# Mutating a minibinder against a CarD-like protein

The target is a bacterial CarD-like/TRCF RNAP-interacting domain-containing protein.

Target sequence: MAKIEIGDIFEINTPKGKIYLHYIYKDERIGELIRVLPGVYLEKPDLLNLAAKKEVYMVFFPLAAAKKRKIVEQVGHFPANDFSKPKYMRSKHIVRGEFLGWHIVDTDTFHMRLVKSLAPEQLQLSPWGVANDAFLVDNVINDWTLEKWS

Starting minibinder: SIEEPEEILEELLGDDPKIYEKFAKALGKIRKNLSNEEKIKYIFEFEAETPHNEEMQSALHEIVEELVQ

Predicted structure:
Amino acid sequence: MAKIEIGDIFEINTPKGKIYLHYIYKDERIGELIRVLPGVYLEKPDLLNLAAKKEVYMVFFPLAAAKKRKIVEQVGHFPANDFSKPKYMRSKHIVRGEFLGWHIVDTDTFHMRLVKSLAPEQLQLSPWGVANDAFLVDNVINDWTLEKWS
Amino acid sequence: SIEEPEEILEELLGDDPKIYEKFAKALGKIRKNLSNEEKIKYIFEFEAETPHNEEMQSALHEIVEELVQ
């Protein structure tokens, strides 16, 4: 695995421009947690100002493997002290094509609770599971937001 | 949780032997000595390596929850 450190900032290219990822947490079972930073850029922005902003969402992502495969490039560092793994995340529950509701996932225990609809505060919960680069890129292409994911 | 998550995954994976073999390793069907923690790691690795599919994720996550029980 390629060497990465909590706080490292990574760049990934999309058809609309570059986006930036901030590595903040490592779980031994599900892997690295990243903050997906706001904005799509033609030129590298001021990374210190960018990393201080609120993320668009958080997601687990195989960051070390992506670096080794040159899918992402390490471009900076910003201390992760002010950011923590969210206690809860959410995912859709779909069985044989039927949407049955949302799992609210406890990120410490991996236990899930099914709710039929989201409360307003639950709309801000980030997607549970492990993303790949296509997920990150497709979200940029489609202007995906947590609010639109309902 | 329902017993069909593994059945749903087998249907979604189709006949691709490379992908199926990787999934079978995650479930311990090929290597019988995996701990639940190792199975969970393989399941999440598999999730990252396949095209994004919310139904597949739903089934994988149910299996993970069973393994943490």
């Amino acid at each position: 695995m390629a060497k990465i450190e909590i706080g490292d900032i990574f760049e990934i290219n999309t058809p609309k421009g570059k986006i930036y990822l901030h590595y903040i947490y490592k779980d031994e079972r599900i892997g690295e947690l990243i903050r997906v930073l706001p904005g799509v850029y033609l030129e590298k922005p001021d990374l210190l100002n960018l990393a201080a902003k609120k993320e668009v969402y958080m997601v687990f992502f195989p960051l070390a493997a992506a670096k080794k495969r040159k899918i992402v490039e390490q471009v900076g560092h910003f201390p992760a002290n002010d950011f923590s793994k969210p206690k809860y995340m959410r995912s859709k529950h779909i069985v044989r094509g039927e949407f049955l509701g949302w799992h609210i996932v406890d990120t410490d225990t991996f236990h899930m609770r099914l709710v039929k609809s989201l409360a307003p505060e639950q709309l801000q919960l980030s997607p549970w599971g492990v993303a790949n680069d296509a997920f990150l890129v497709d979200n940029v292409i489609n202007d995906w937001t947590l609010e639109k994911w309902s | 949780s329902i017993e069909e998550p593994e059945e749903i995954l087998e249907e979604l994976l189709g006949d691709d032997p490379k992908i199926y073999e990787k999934f079978a390793k995650a479930l311990g069907k090929i290597r019988k000595n995996l701990s639940n923690e190792e199975k969970i790691k393989y399941i999440f690795e598999f999730e990252a390596e396949t095209p994004h599919n919310e139904e597949m994720q739903s089934a994988l996550h149910e299996i993970v929850e069973e393994l943490v029980q």

All structures and binding outcomes here are computed predictions, not laboratory measurements.

## Design 1: A48G, T50V, Q57N

Q: How do A48G in binder helix 3, T50V in the following loop and Q57N in helix 4 affect the starting design?

A: Predicted binding is improved, making this the running best. Gly48 only grazes the target's Pro62 and Val130, where alanine packed, and Asn57 has no steady contact. Val50 keeps a backbone hydrogen bond to target Asn132. Binder Phe44 gains packing on target Trp128, so smaller side chains may let the helices settle differently.

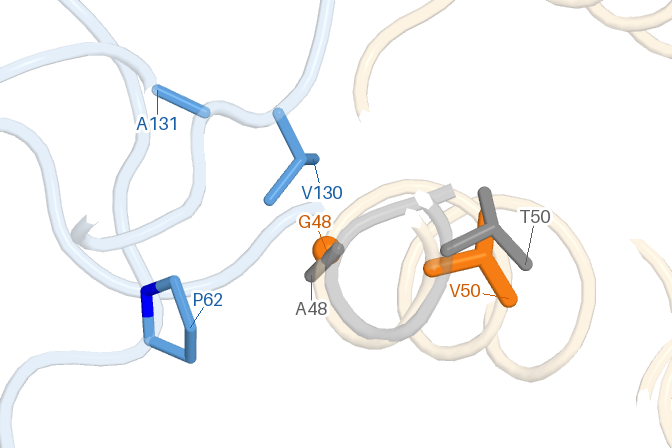
A48G and T50V near target Pro62, Val130 and Ala131, with old side chains gray, new ones orange and target residues blue. These views use one predicted model apiece and draw its polar contacts as dashes; the description keeps to bonds found in a majority of the models.

## Design 2: V50S, E54I, H61W, E62L

Q: What follows from V50S in the loop with E54I, H61W and E62L in helix 4?

A: The calculation strongly disfavors them and yields no reliable binding mode. Isoleucine cannot reproduce Glu54's salt bridge to target Lys92 or hydrogen bond to Trp149, a possible cause among several.

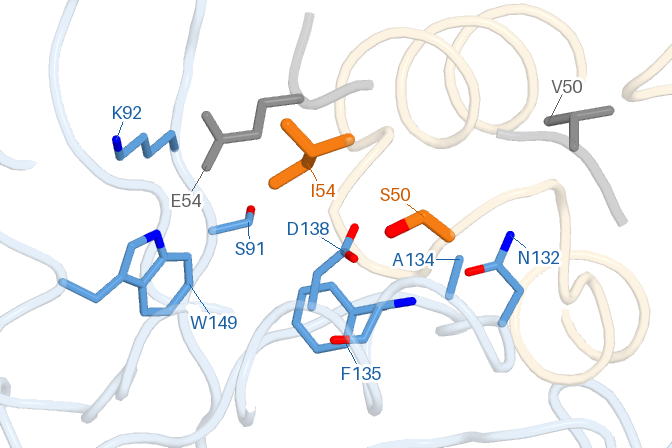
E54I and V50S laid onto the earlier design's pose, near target Lys92, Asn132 and Trp149.

## Design 3: E11D, H52L, E62D

Q: How does the running best fare with E11D, H52L and E62D?

A: Predicted affinity is lower. Asp11 in helix 1 loses the salt bridge to target Arg96, and Asp62 only brushes target His93 and Met112, perhaps because aspartate is shorter than glutamate. In the loop, Leu52 loses histidine's packing on target Phe135.

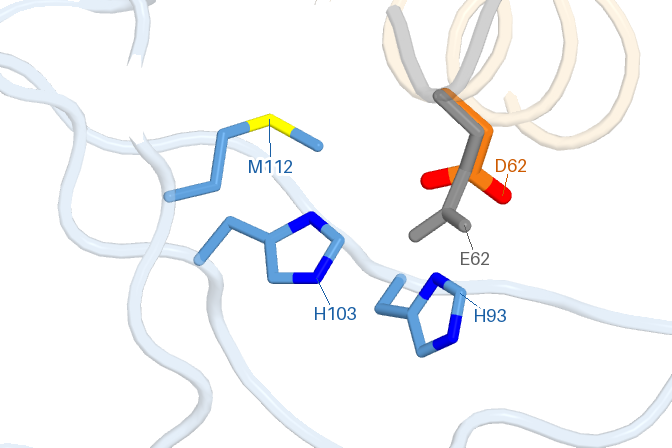
E62D beside target His93, His103 and Met112.

## Design 4: E6V, H61V

Q: What do valines do at position 6 in helix 1 and position 61 in helix 4?

A: The pair outperforms in silico and is carried forward. Position 6 has no steady target contact either way. Val61 trades the target's Met112 and Trp128 for His103, while binder Asn57 gains a hydrogen bond to the Trp128 backbone and Ile40 moves from target Arg29 to Phe110. The benefit may lie in this rearrangement.

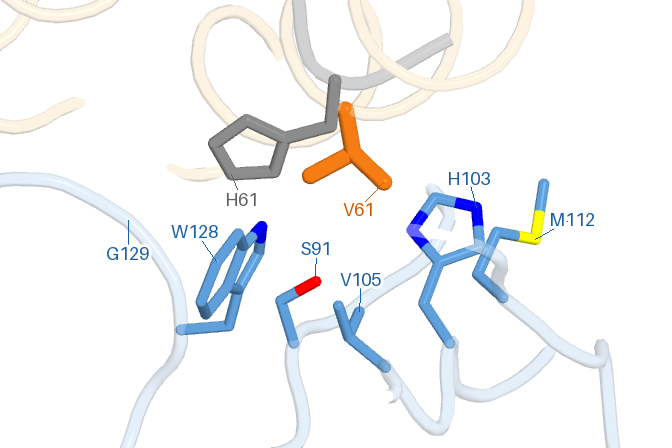
H61V among target His103, Met112 and Trp128.

## Design 5: G48A, V50T, N57Q, V68I

Q: What if G48A, V50T and N57Q restore the starting residues, alongside V68I near the binder's end?

A: Predicted binding is reduced. Ala48 packs on target Pro62 and Val130 again, and Ile68 reaches His111 as well as Phe110, but Thr50 lacks the backbone bond to target Asn132. Extra packing may not compensate for a less well seated loop.

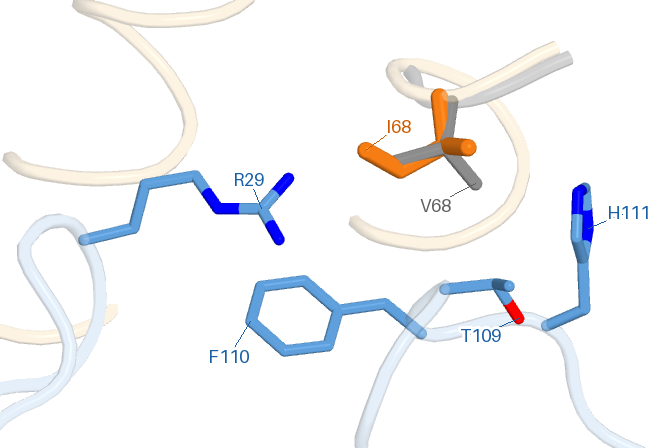
V68I near target Thr109, Phe110 and His111.

## Design 6: I8L, A59Y

Q: Do I8L in helix 1 and A59Y in helix 4 change the prediction?

A: Predicted binding is essentially unchanged, and neither is kept. Leu8 packs more closely on target Arg96. Tyr59 spans a gap alanine could not, lying against target Val95 and hydrogen bonding to the Arg96 backbone. Binder Ile40 leaves target Phe110, possibly offsetting these gains.

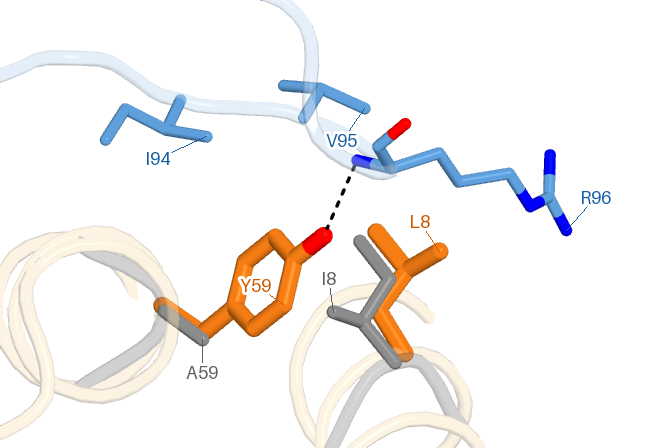
I8L and A59Y beside target Ile94, Val95 and Arg96.

## Design 7: K32A, E47Q, A59Y, V61H

Q: How does A59Y fare with K32A, E47Q and the reversal V61H?

A: The calculation favors this combination, which becomes the running best. Tyr59 again meets target Val95 and Arg96, and His61 returns to Met112 and Trp128. Gln47 in helix 3 retains glutamate's packing on target Gly129 and Val130 and its bond to the Val130 backbone. Loop position 32 stays off the interface. No single mutation can take the credit.

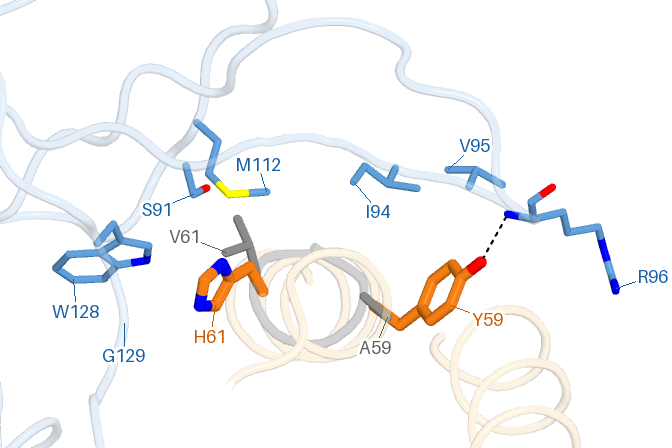
V61H and A59Y with target Val95, Arg96, Met112 and Trp128.

## Design 8: E11W, E55Y, Y59V

Q: What is the effect of E11W, E55Y and Y59V?

A: The design underperforms in silico. Trp11 gives up the salt bridge to target Arg96. Tyr55 in helix 4 keeps a bond to the Arg96 backbone but loses the one to Gly97, and Val59, shorter and without a hydroxyl, makes no steady contact. The hold on this target segment probably loosens.

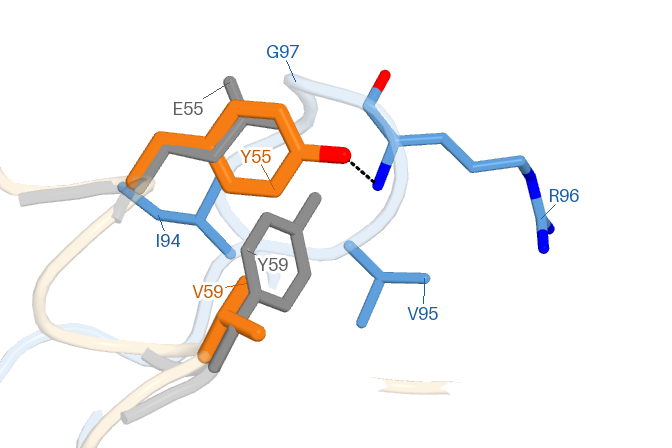
E55Y and Y59V along target Ile94, Val95, Arg96 and Gly97.

## Design 9: E11D, E37W, V50E, E65N

Q: Where do E11D, E37W, V50E and E65N leave the binder?

A: Predicted affinity is much lower. Trp37 in helix 3 adds packing on target Glu28, but Asp11 loses target Arg96, and the backbone bond to Asn132 passes from binder position 50 to Gly48. Asn65 in helix 4 holds target Met112 but drops His111. A shifted loop may contribute.

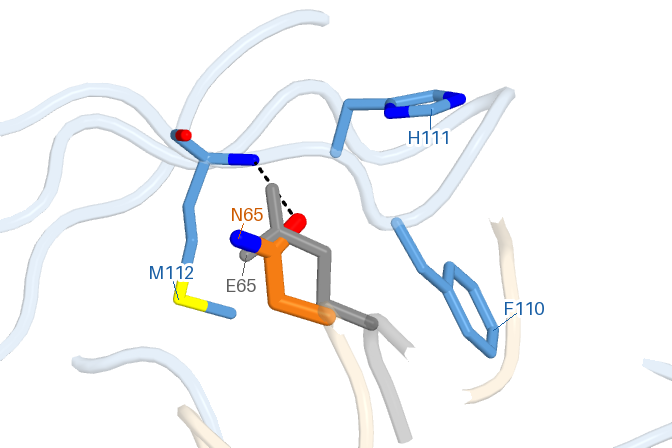
E65N beside target Phe110, His111 and Met112.

## Design 10: P51F, E54R

Q: What happens with P51F in the loop and E54R just beyond it?

A: Together they are predicted to be very harmful. Arg54 loses the salt bridge and the bond to target Trp149, and puts a positive charge near target Lys92, where repulsion is likely. Phe51 gains packing on target Val130, Ala131 and Phe135, but binder Val50 and His52 lose their contacts, suggesting a displaced loop.

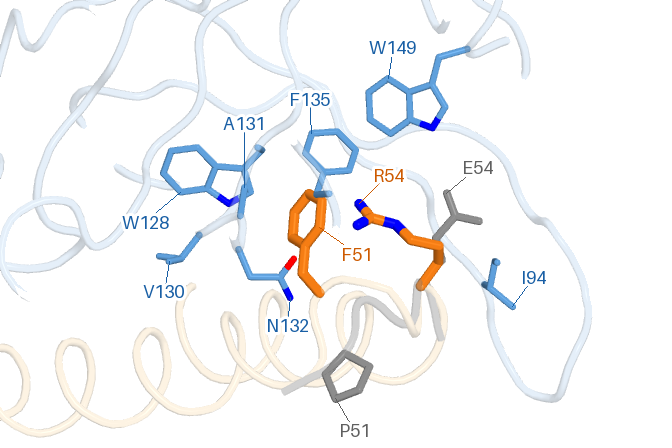
P51F and E54R near target Val130, Phe135 and Trp149, with the old binder laid onto the new pose.

## Design 11: E11S, I40N, E65D

Q: How does the calculation judge E11S, I40N and E65D?

A: They are heavily disfavored, and the binder cannot be placed with confidence. Polar asparagine may suit target Phe110 poorly compared with Ile40 in helix 3, and aspartate may fall short of Glu65's contacts with target His111 and Met112. Without a dependable structure, these remain guesses.

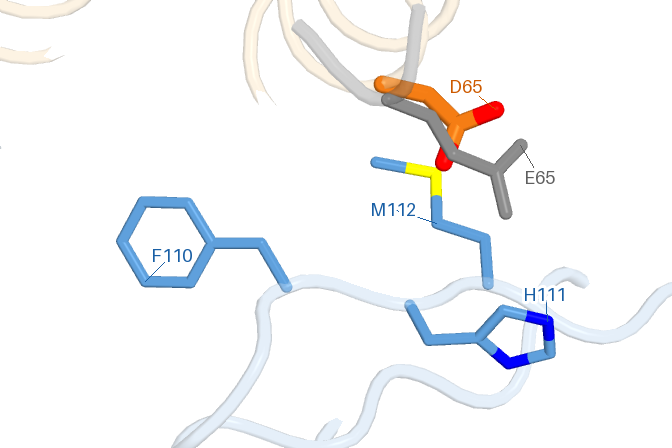
E65D with target Phe110, His111 and Met112.

## Design 12: Q47K, E54Q

Q: What comes of Q47K and E54Q?

A: Predicted binding is sharply reduced. Gln54 still packs on target Lys92 and bonds to Trp149, but being neutral it forms no salt bridge. Lys47 keeps its bond to the target Val130 backbone while losing its packing there and on Gly129. Both mutations make the binder more positive, and either could be responsible.

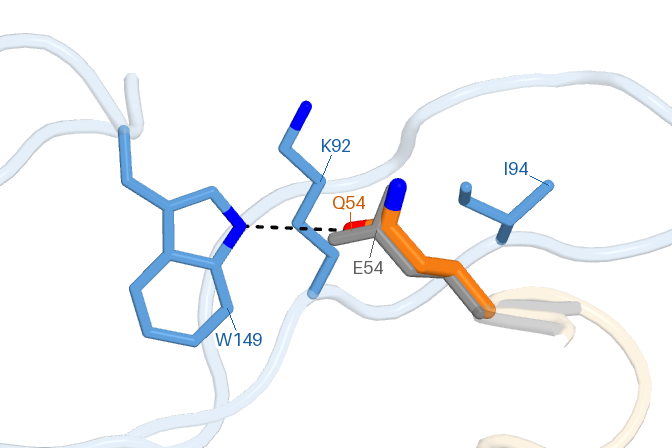
E54Q beside target Lys92, Ile94 and Trp149.

## Design 13: I40V, V64Y

Q: How do I40V in helix 3 and V64Y in helix 4 compare with the running best?

A: They are predicted to be harmless, without enough gain to be kept. Val40 stays on target Phe110 and adds Arg29. Tyr64 also stays on Phe110, adding hydrogen bonds to its backbone and to Trp128, while binder Glu65 leaves target His111. There seems to be room for a ring here.

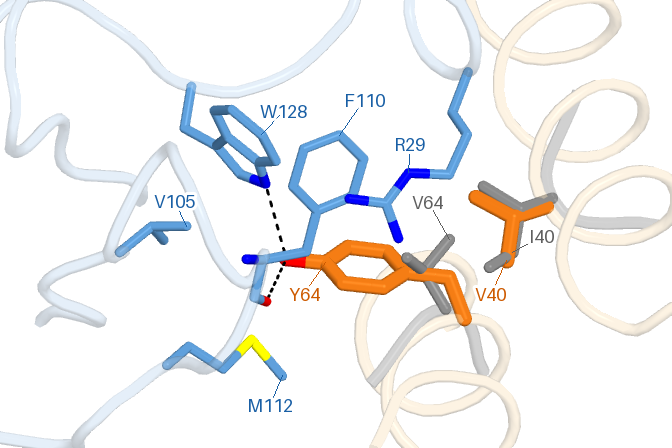
V64Y and I40V near target Arg29, Phe110 and Trp128.

## Design 14: Q47M, P51L, S58N, Y59E

Q: What results from combining Q47M, P51L, S58N and Y59E?

A: The design underperforms badly in silico. Met47 preserves packing but loses the bond to the target Val130 backbone. Asn58 in helix 4 keeps serine's bond to the target Lys92 backbone but not to Ile94, and Glu59 lacks tyrosine's contacts. Leu51 gains packing on target Val130, Ala131 and Phe135, which apparently cannot make up for these losses.

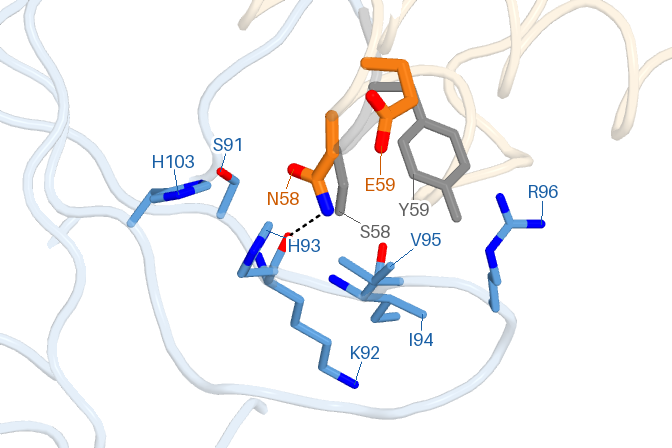
S58N and Y59E along target Lys92, Ile94, Val95 and Arg96.

## Design 15: I8T, Q47E, S58T, V68M

Q: How does the binder respond to I8T, Q47E, S58T and V68M?

A: Predicted affinity is about the same, so the running best stands. Thr58 retains a hydroxyl and the bonds to the target Lys92 and Ile94 backbones, and Glu47 matches glutamine's contacts. Thr8 merely skims target Arg96, as isoleucine did, while Met68 adds Thr109 to Phe110. Preserving the hydrogen bonds may explain the tolerance.

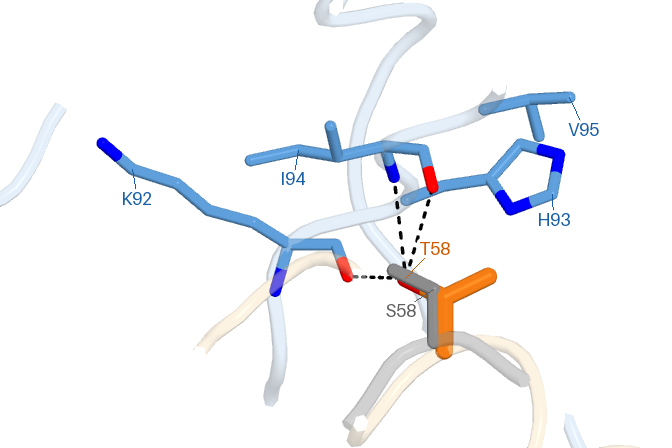
S58T against target Lys92, His93 and Ile94.

## Design 16: E11Y, E65L

Q: What if two glutamates are replaced, through E11Y and E65L?

A: Predicted binding is practically unchanged, and the pair is not adopted. Tyr11 loses the salt bridge to target Arg96. Leu65 packs on target Met112 but loses the backbone bond and His111, while binder Glu62 gains a bond to target His93. The lost interactions therefore look dispensable, and probably do not alone explain earlier declines.

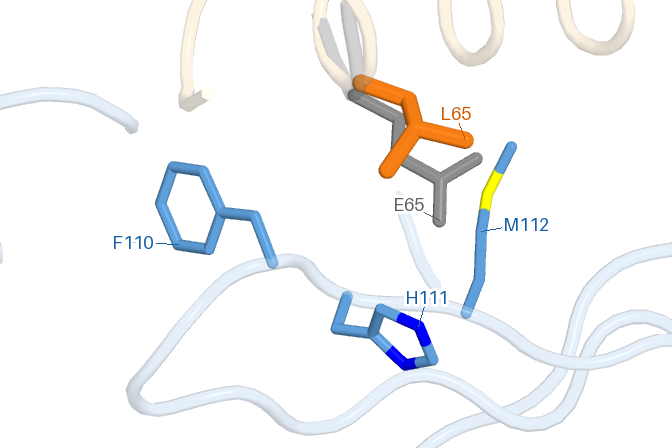
E65L beside target Phe110, His111 and Met112.

## The overall best

Design 7 is the best, with a confidently modelled interface and much higher predicted affinity than the start. It carries E6V, K32A, E47Q, A48G, T50V, Q57N and A59Y.

Final sequence: SIEEPVEILEELLGDDPKIYEKFAKALGKIRANLSNEEKIKYIFEFQGEVPHNEEMNSYLHEIVEELVQ

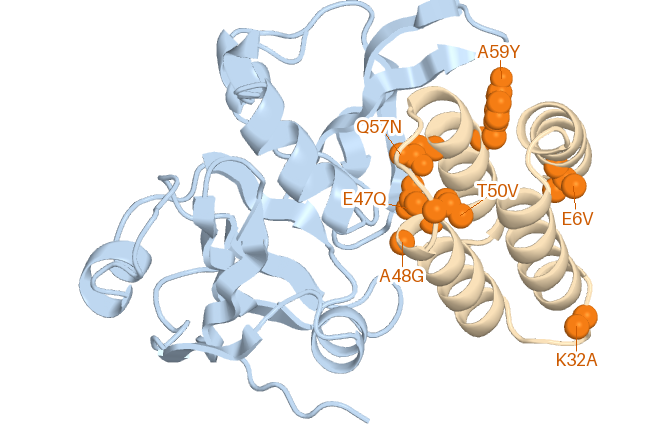
The final complex, with the target pale blue, the binder pale orange and side chains that differ from the start as orange spheres.

## What this target wants

Binder helices 3 and 4 and their connecting loop carry most of the interface. Because mutations came in groups, these preferences are inferences.

The predictions favor glutamate at binder position 54, facing target Lys92 and Trp149. They also favor side chains that hydrogen bond to the target's backbone: glutamine or glutamate at 47, glutamate at 55, serine or threonine at 58, and possibly tyrosine at 59.

Hydrophobic binder residues at 40, 44, 64 and 68 suit target Phe110, with Phe44 also covering Ile30, Trp128 and Val130. Gly48, Val50, Pro51 and His52 form the favored binder turn beside target Asn132 and Phe135. Binder position 61 accepts histidine or valine, 65 accepts glutamate or leucine, and the salt bridge from 11 appears optional.

The predictions argue against removing the negative charge at 54, bulky hydrophobic residues at 51, polar replacements at 40 or 50, and short polar side chains at 65. Added contacts alone do not reliably raise predicted affinity.